Q: A phenylalanine sits in a loop beside the strands where a nanobody meets its target, a nematode alpha-galactosidase. Here are both chains, each numbered sequentially.

Target: MESYPLMAAALNATGRPIMYSCEWPFYLLDEPKKINYTEIAESCNLWRNFNDVSNSWLSIIEIMDFYNANQQKLIDAAGPGQWNDPDMLIIGMKNGLTVDQAKVQMTVWSIWSAPLIMSNDLRDIAPEFKEILLNSDVIAIDQDPMGKMGRLMLNSDDTFVYTKPVMPAQVSDSSFAIAVVNRHRAFDYTVKFALNKVGMYHAAGYHLKDLWSGKDMGIFMPNDTLSVDVPPTGAAMFKATLI

Starting nanobody: DVQLVESGGGLVQAGGSLRLSCAASGFTFSEYDMYWGRQAPGKGREWVSGISSDDIFTAYASSVKGRFTISRDNAKNTLYLQMNNLKPEDTALYYCVKPRDDDTSRDELDDDYHYWGQGTQVTVSS

Predicted structure:
Amino acid sequence: MESYPLMAAALNATGRPIMYSCEWPFYLLDEPKKINYTEIAESCNLWRNFNDVSNSWLSIIEIMDFYNANQQKLIDAAGPGQWNDPDMLIIGMKNGLTVDQAKVQMTVWSIWSAPLIMSNDLRDIAPEFKEILLNSDVIAIDQDPMGKMGRLMLNSDDTFVYTKPVMPAQVSDSSFAIAVVNRHRAFDYTVKFALNKVGMYHAAGYHLKDLWSGKDMGIFMPNDTLSVDVPPTGAAMFKATLI
Amino acid sequence: DVQLVESGGGLVQAGGSLRLSCAASGFTFSEYDMYWGRQAPGKGREWVSGISSDDIFTAYASSVKGRFTISRDNAKNTLYLQMNNLKPEDTALYYCVKPRDDDTSRDELDDDYHYWGQGTQVTVSS
């Protein structure tokens, strides 16, 4: 534990901008009270905080469960140059995620402002997965300059609604990304909520765009209901731009 | 005691519509997720649809998505299933289902963990 701050100081002394990736909180998972994310964020640019991802849907679920259960600590530590690292994208790996499940990983990693690190060669990936990995609208949410980590706002056992503040922003208001995830393996979900139920209060409203389909959803006021259909093990994602 | 009374079933031609209702009593309806299940002749019980206590989340089996709509009226303690574009494969005894406690298991409807109504018969002729 003392070695991570010493390494950060040594890297800074070189005078070169070096990305410092740490596994500090992962090695303390059995002792969660010793994990100081504020101290980690001061020393590291990104940090692994859970088990390695494996090429399976279950692995994505387990990472989500950890992140959801610990979200306040992780959100407080996150910011530009200070990222939680839920591990690599597994999109397009053989015998791995379905297309809908790949959209879940890409959606959730983007809402968390996670590093988008690939294990695959894009030249050999099936077109449907390549399209997911190259979606510039979803990537823009991940790379948003505010560097905020998204927050779980509503959930059932299998379905989850996240919001993330994004640009453009005003002094007291921001635009938002909205993610809706259905982890149930068999059931389609419809999720309905007013925007103000998930912390979106801009009185002039928001212009919504569906980031997977590209559909212009029109204008929503804070008390308007968004109705979202999400397939089994699938996700929907929207950008709600301040008007 | 928990009571679940289904109604609205009947005989309908393929392509037709029915609306099922479930009158609930003996518990605080607004605090519980509620479900519809069905059982076709010679088959096991099948999950059809679910709705969260606050009406935010609704779930559908893939076989009925786009044709069936679950809803609830917490002021009337009533659960609904609007069934459109009915098919002969939808022929079954339809059940209103309440979880025993705050059990959120949606993968399998089990008598040990859920309360079931008596059912209402839906028959779709070709």

How do they fit together?

A: That residue, the target's Phe187, touches the binder's Trp47 and Arg106, while the binder's CDR2 runs along the target strand from Asp188 to Lys192. All structures and effects described here are computed predictions, not measurements.

Q: What's the verdict on the first step, Asp107Asn in the binder's CDR3?

A: Neutral, with predicted binding about unchanged. The amide gives up a salt bridge to the target's Arg185, but hydrogen-bonds to Asp158 and rests against His184 and Phe187, apparently an even trade. The starting sequence remains the working design.

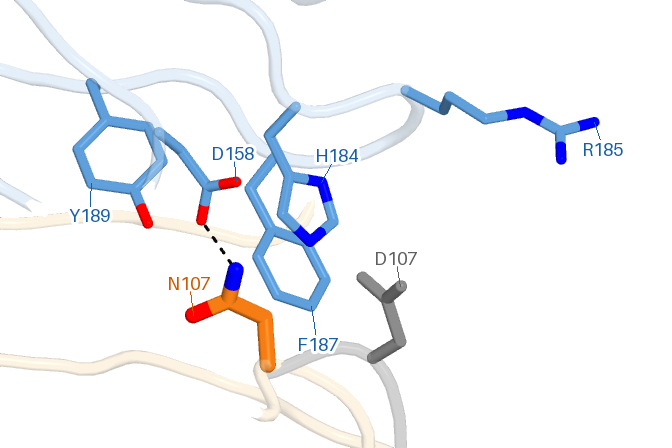
Asp107Asn near target Asp158, His184, Arg185 and Phe187, with the old side chain gray, the new one orange and target residues blue. These views use one predicted model apiece and draw its polar contacts as dashes; some don't hold up in repeat predictions, and the text doesn't count them.

Q: Which binds more strongly, Thr104Gly or the working design?

A: They look equivalent in the predictions. Neither residue at this CDR3 position holds a steady target contact, and threonine stays.

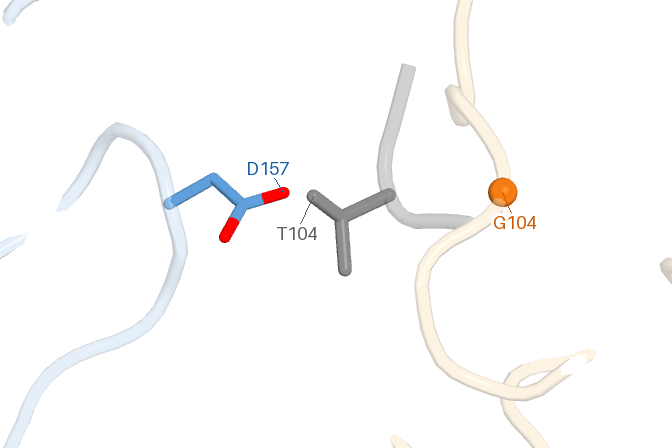
Thr104Gly near target Asp157.

Q: How do Phe57Trp in CDR2 and Ser105Ala in CDR3 alter the interaction?

A: It is predicted to be greatly diminished, so neither is kept. The binder's Phe57 nestles among the target's Leu154, Asn155, Ser156, Thr159, Tyr189 and Val191, whereas Ser105 has no stable partner. The variant cannot be placed reliably. Tryptophan may be too bulky, though this step doesn't separate the substitutions.

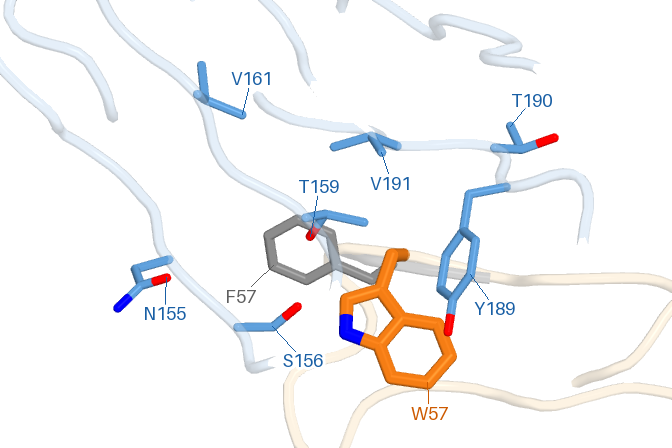
Phe57Trp among target Asn155, Ser156, Thr159, Tyr189 and Val191.

Q: Is the variant with Asp55Glu in CDR2 and Arg106Leu a stronger binder?

A: Yes, it is predicted to be stronger, and becomes the working design. Asp55 only grazed the target's Lys192, and glutamate makes no lasting contact. Leu106 gives up arginine's salt bridges to the target's Asp157 and Asp158 and its hydrogen bond to Tyr189, but stays against Phe187, which the binder's Ala61 now touches too. Nonpolar packing around that ring may be the benefit, although neither substitution appears alone.

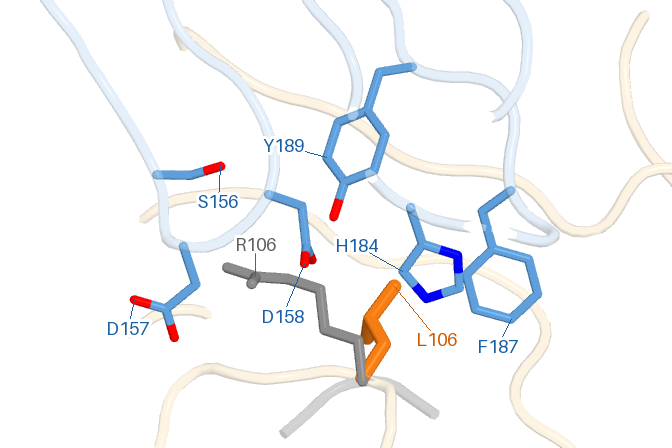
Arg106Leu near target Asp157, Asp158, Phe187 and Tyr189.

Q: Would passing over Phe57Ile mean missing a better binder?

A: No, predicted binding declines sharply, so phenylalanine stays. The variant has no dependable placement on the target. Isoleucine is hydrophobic too, but smaller and branched near the backbone, so it probably cannot cover the surface the flat ring does.

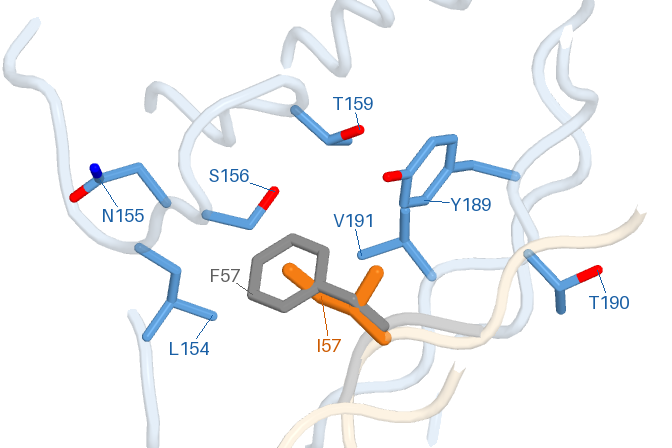
Phe57Ile overlaid on the earlier pose, with target Leu154, Thr159, Tyr189 and Val191.

Q: What is the net effect of Ile56Leu in CDR2 with Thr104Asp?

A: A large predicted loss, and both are discarded. In the working design, Ile56 leans on the target's Leu154 and shares a backbone hydrogen bond with Lys192, while Thr104 now hydrogen-bonds to the target's Asp157. The variant's position is too uncertain to show which change matters.

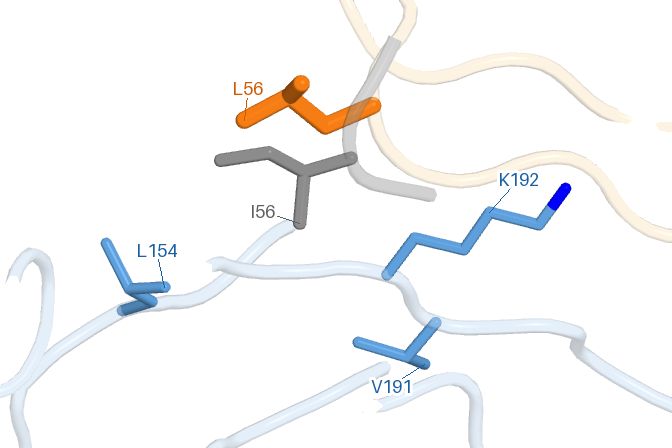
Ile56Leu beside target Leu154, Val191 and Lys192.

Q: What's the verdict on Ile56Thr with Leu106Tyr?

A: Unfavourable, with weaker predicted binding, so the working design stands. Thr56 keeps the backbone bond to the target's Lys192 but loses Leu154, and Tyr106 no longer settles on the target's Phe187. Either lost hydrophobic contact could be responsible.

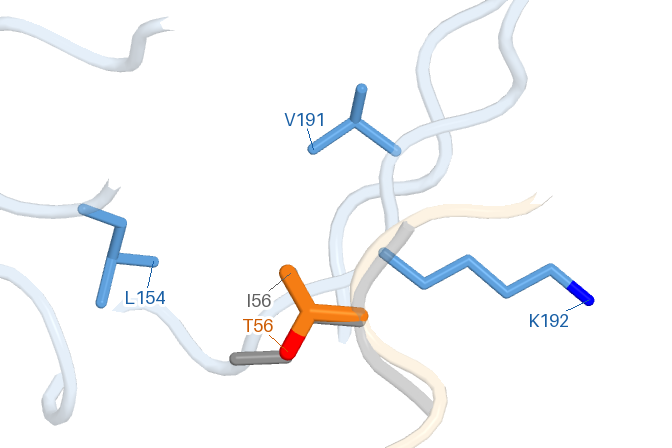
Ile56Thr beside target Leu154, Val191 and Lys192.

Q: How does Ile56Leu alone rank against the working design?

A: The working design is expected to bind far more strongly and is retained. Leucine yields no trustworthy pose, and is enough to account for the earlier loss alongside Thr104Asp. Isoleucine and threonine both branch at the first side-chain carbon, which may favor the extended backbone that pairs with the target's Lys192.

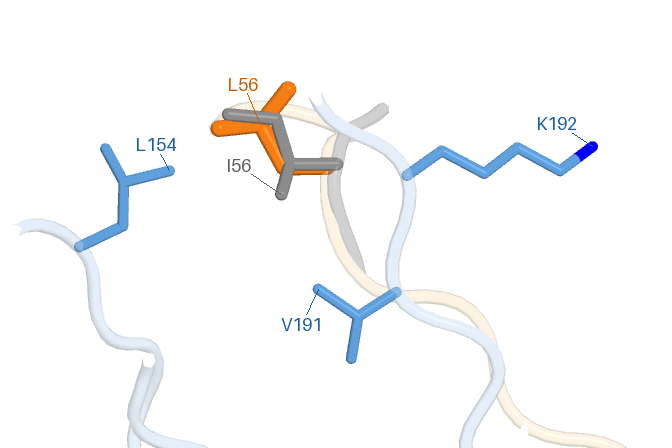
Ile56Leu on its own, with target Leu154, Val191 and Lys192.

Q: How does Thr104Asp alone alter the interaction?

A: It leaves the predicted interaction essentially unaltered, and isn't carried forward. The hydrogen bond to the target's Asp157 disappears with nothing replacing it, suggesting it contributes little.

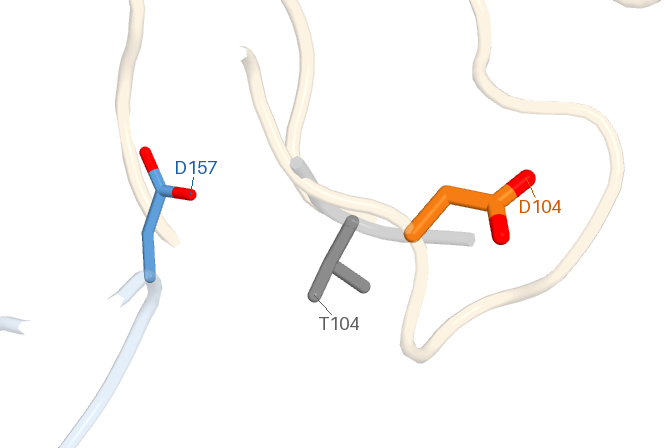
Thr104Asp near target Asp157.

Q: Does Thr104Gly with Ser105Gly make a stronger binder?

A: Yes, by prediction, and both join the working design. The bond to the target's Asp157 goes and neither glycine gains a steady partner, so contacts don't explain it. A more flexible CDR3 may settle more comfortably. Thr104Gly was neutral in the starting sequence, but that different background prevents crediting Ser105Gly alone.

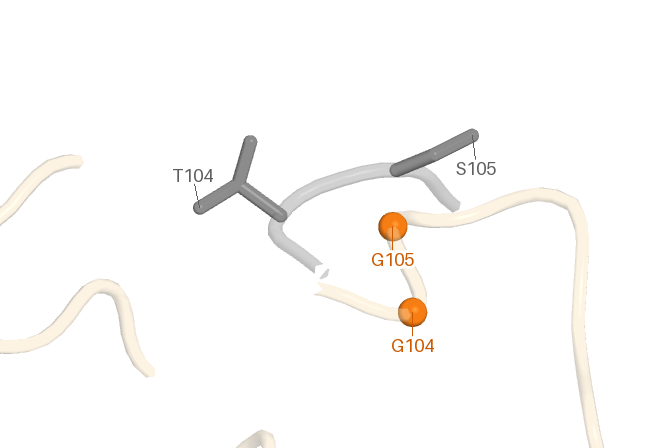
Thr104Gly and Ser105Gly, with the old binder overlaid on the new pose.

Q: Would skipping Thr58Met in CDR2 mean missing a better binder?

A: Yes, it is modelled to bind better and enters the working design. The backbone pairing with the target's Thr190 survives. Threonine's additional hydrogen bond to that backbone is lost, but methionine lies across Thr190 and Lys192. Its long, pliable side chain plausibly gains more by covering their nonpolar parts.

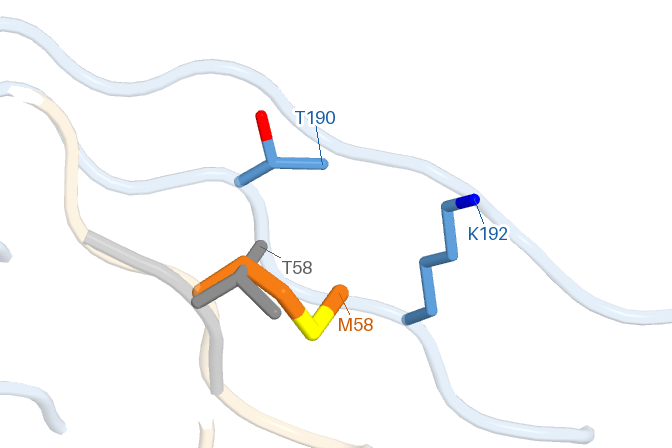
Thr58Met beside target Thr190 and Lys192.

Q: What is the net effect of Phe57Leu with Asp107Gly?

A: A large loss in predicted binding, so neither is adopted. Leu57 still reaches the target's Ser156, Thr159 and Val191, but not Leu154, Asn155 or Tyr189. Gly107 escapes aspartate's like-charge encounter with the target's Asp158, but loses a hydrogen bond to His184 and merely brushes Phe187. The binder's Leu106 also shifts from Phe187 to Tyr189. Losing the ring fits the Phe57Ile result, though glycine may contribute.

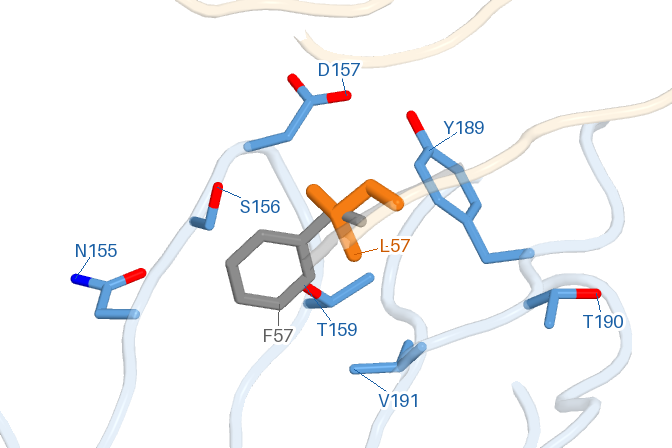
Phe57Leu among target Asn155, Ser156, Thr159, Tyr189 and Val191.

Q: What's the verdict on Ala59Val in CDR2 with Leu106Asp?

A: Very unfavourable, with much weaker predicted binding, and both are dropped. Val59 keeps alanine's contact with the target's Tyr189 and adds Phe187, but the binder's Trp47 and residue 106 both lose that phenylalanine. Asp107 also moves away from the target's Asp158. Valine may crowd the ring, or a carboxylate may suit this aromatic, acidic neighbourhood poorly.

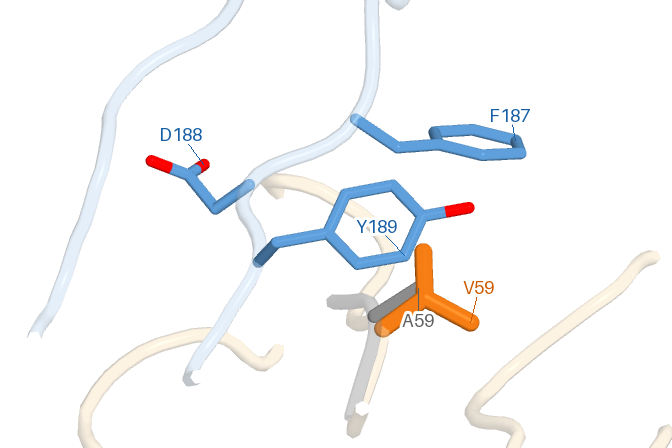
Ala59Val near target Phe187, Asp188 and Tyr189.

Q: Which ranks higher, Ala59Glu with Leu106Pro or the working design?

A: The working design, by a wide predicted margin. Glu59 stays against the target's Tyr189 and adds a hydrogen bond to it, while Pro106 still touches Phe187, so the contacts offer no clear explanation. Partly burying a charge or stiffening CDR3 could be costly.

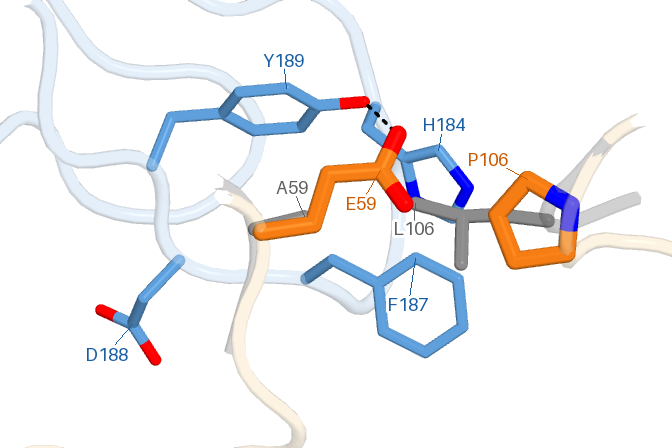
Ala59Glu and Leu106Pro near target His184, Phe187, Asp188 and Tyr189.

Q: Which design is best overall?

A: The one carrying Asp55Glu, Thr58Met, Thr104Gly, Ser105Gly and Arg106Leu. It has a confidently modelled interface and is predicted to bind far better than the start.

Final nanobody: DVQLVESGGGLVQAGGSLRLSCAASGFTFSEYDMYWGRQAPGKGREWVSGISSDEIFMAYASSVKGRFTISRDNAKNTLYLQMNNLKPEDTALYYCVKPRDDDGGLDELDDDYHYWGQGTQVTVSS

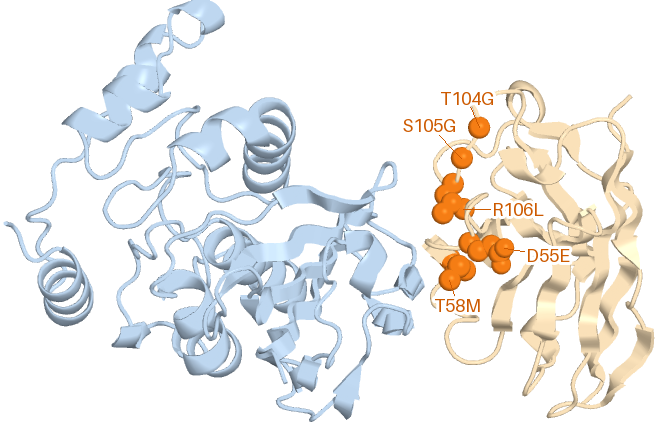
The final complex, with the target pale blue, the binder pale orange and the changed side chains as orange spheres.

Q: What does this target want from a binder?

A: The predictions favor backbone pairing from binder positions 56, 58 and 60 to the target's Lys192, Thr190 and Asp188, with the binder's Lys65 forming a salt bridge to Asp229. Along that edge they prefer isoleucine at 56, phenylalanine at 57 and a long nonpolar methionine at 58. The best design surrounds the target's Phe187 with Trp47, Ala61 and Leu106, and has glycines at 104 and 105.

The clearest things to avoid are leucine at 56 and isoleucine at 57. Other replacements for Phe57, threonine at 56, larger residues at 59, and tyrosine, aspartate or proline at 106 also fared poorly, though only in paired substitutions. Overall, close-fitting nonpolar side chains on a paired backbone appear to matter more than salt bridges from CDR3.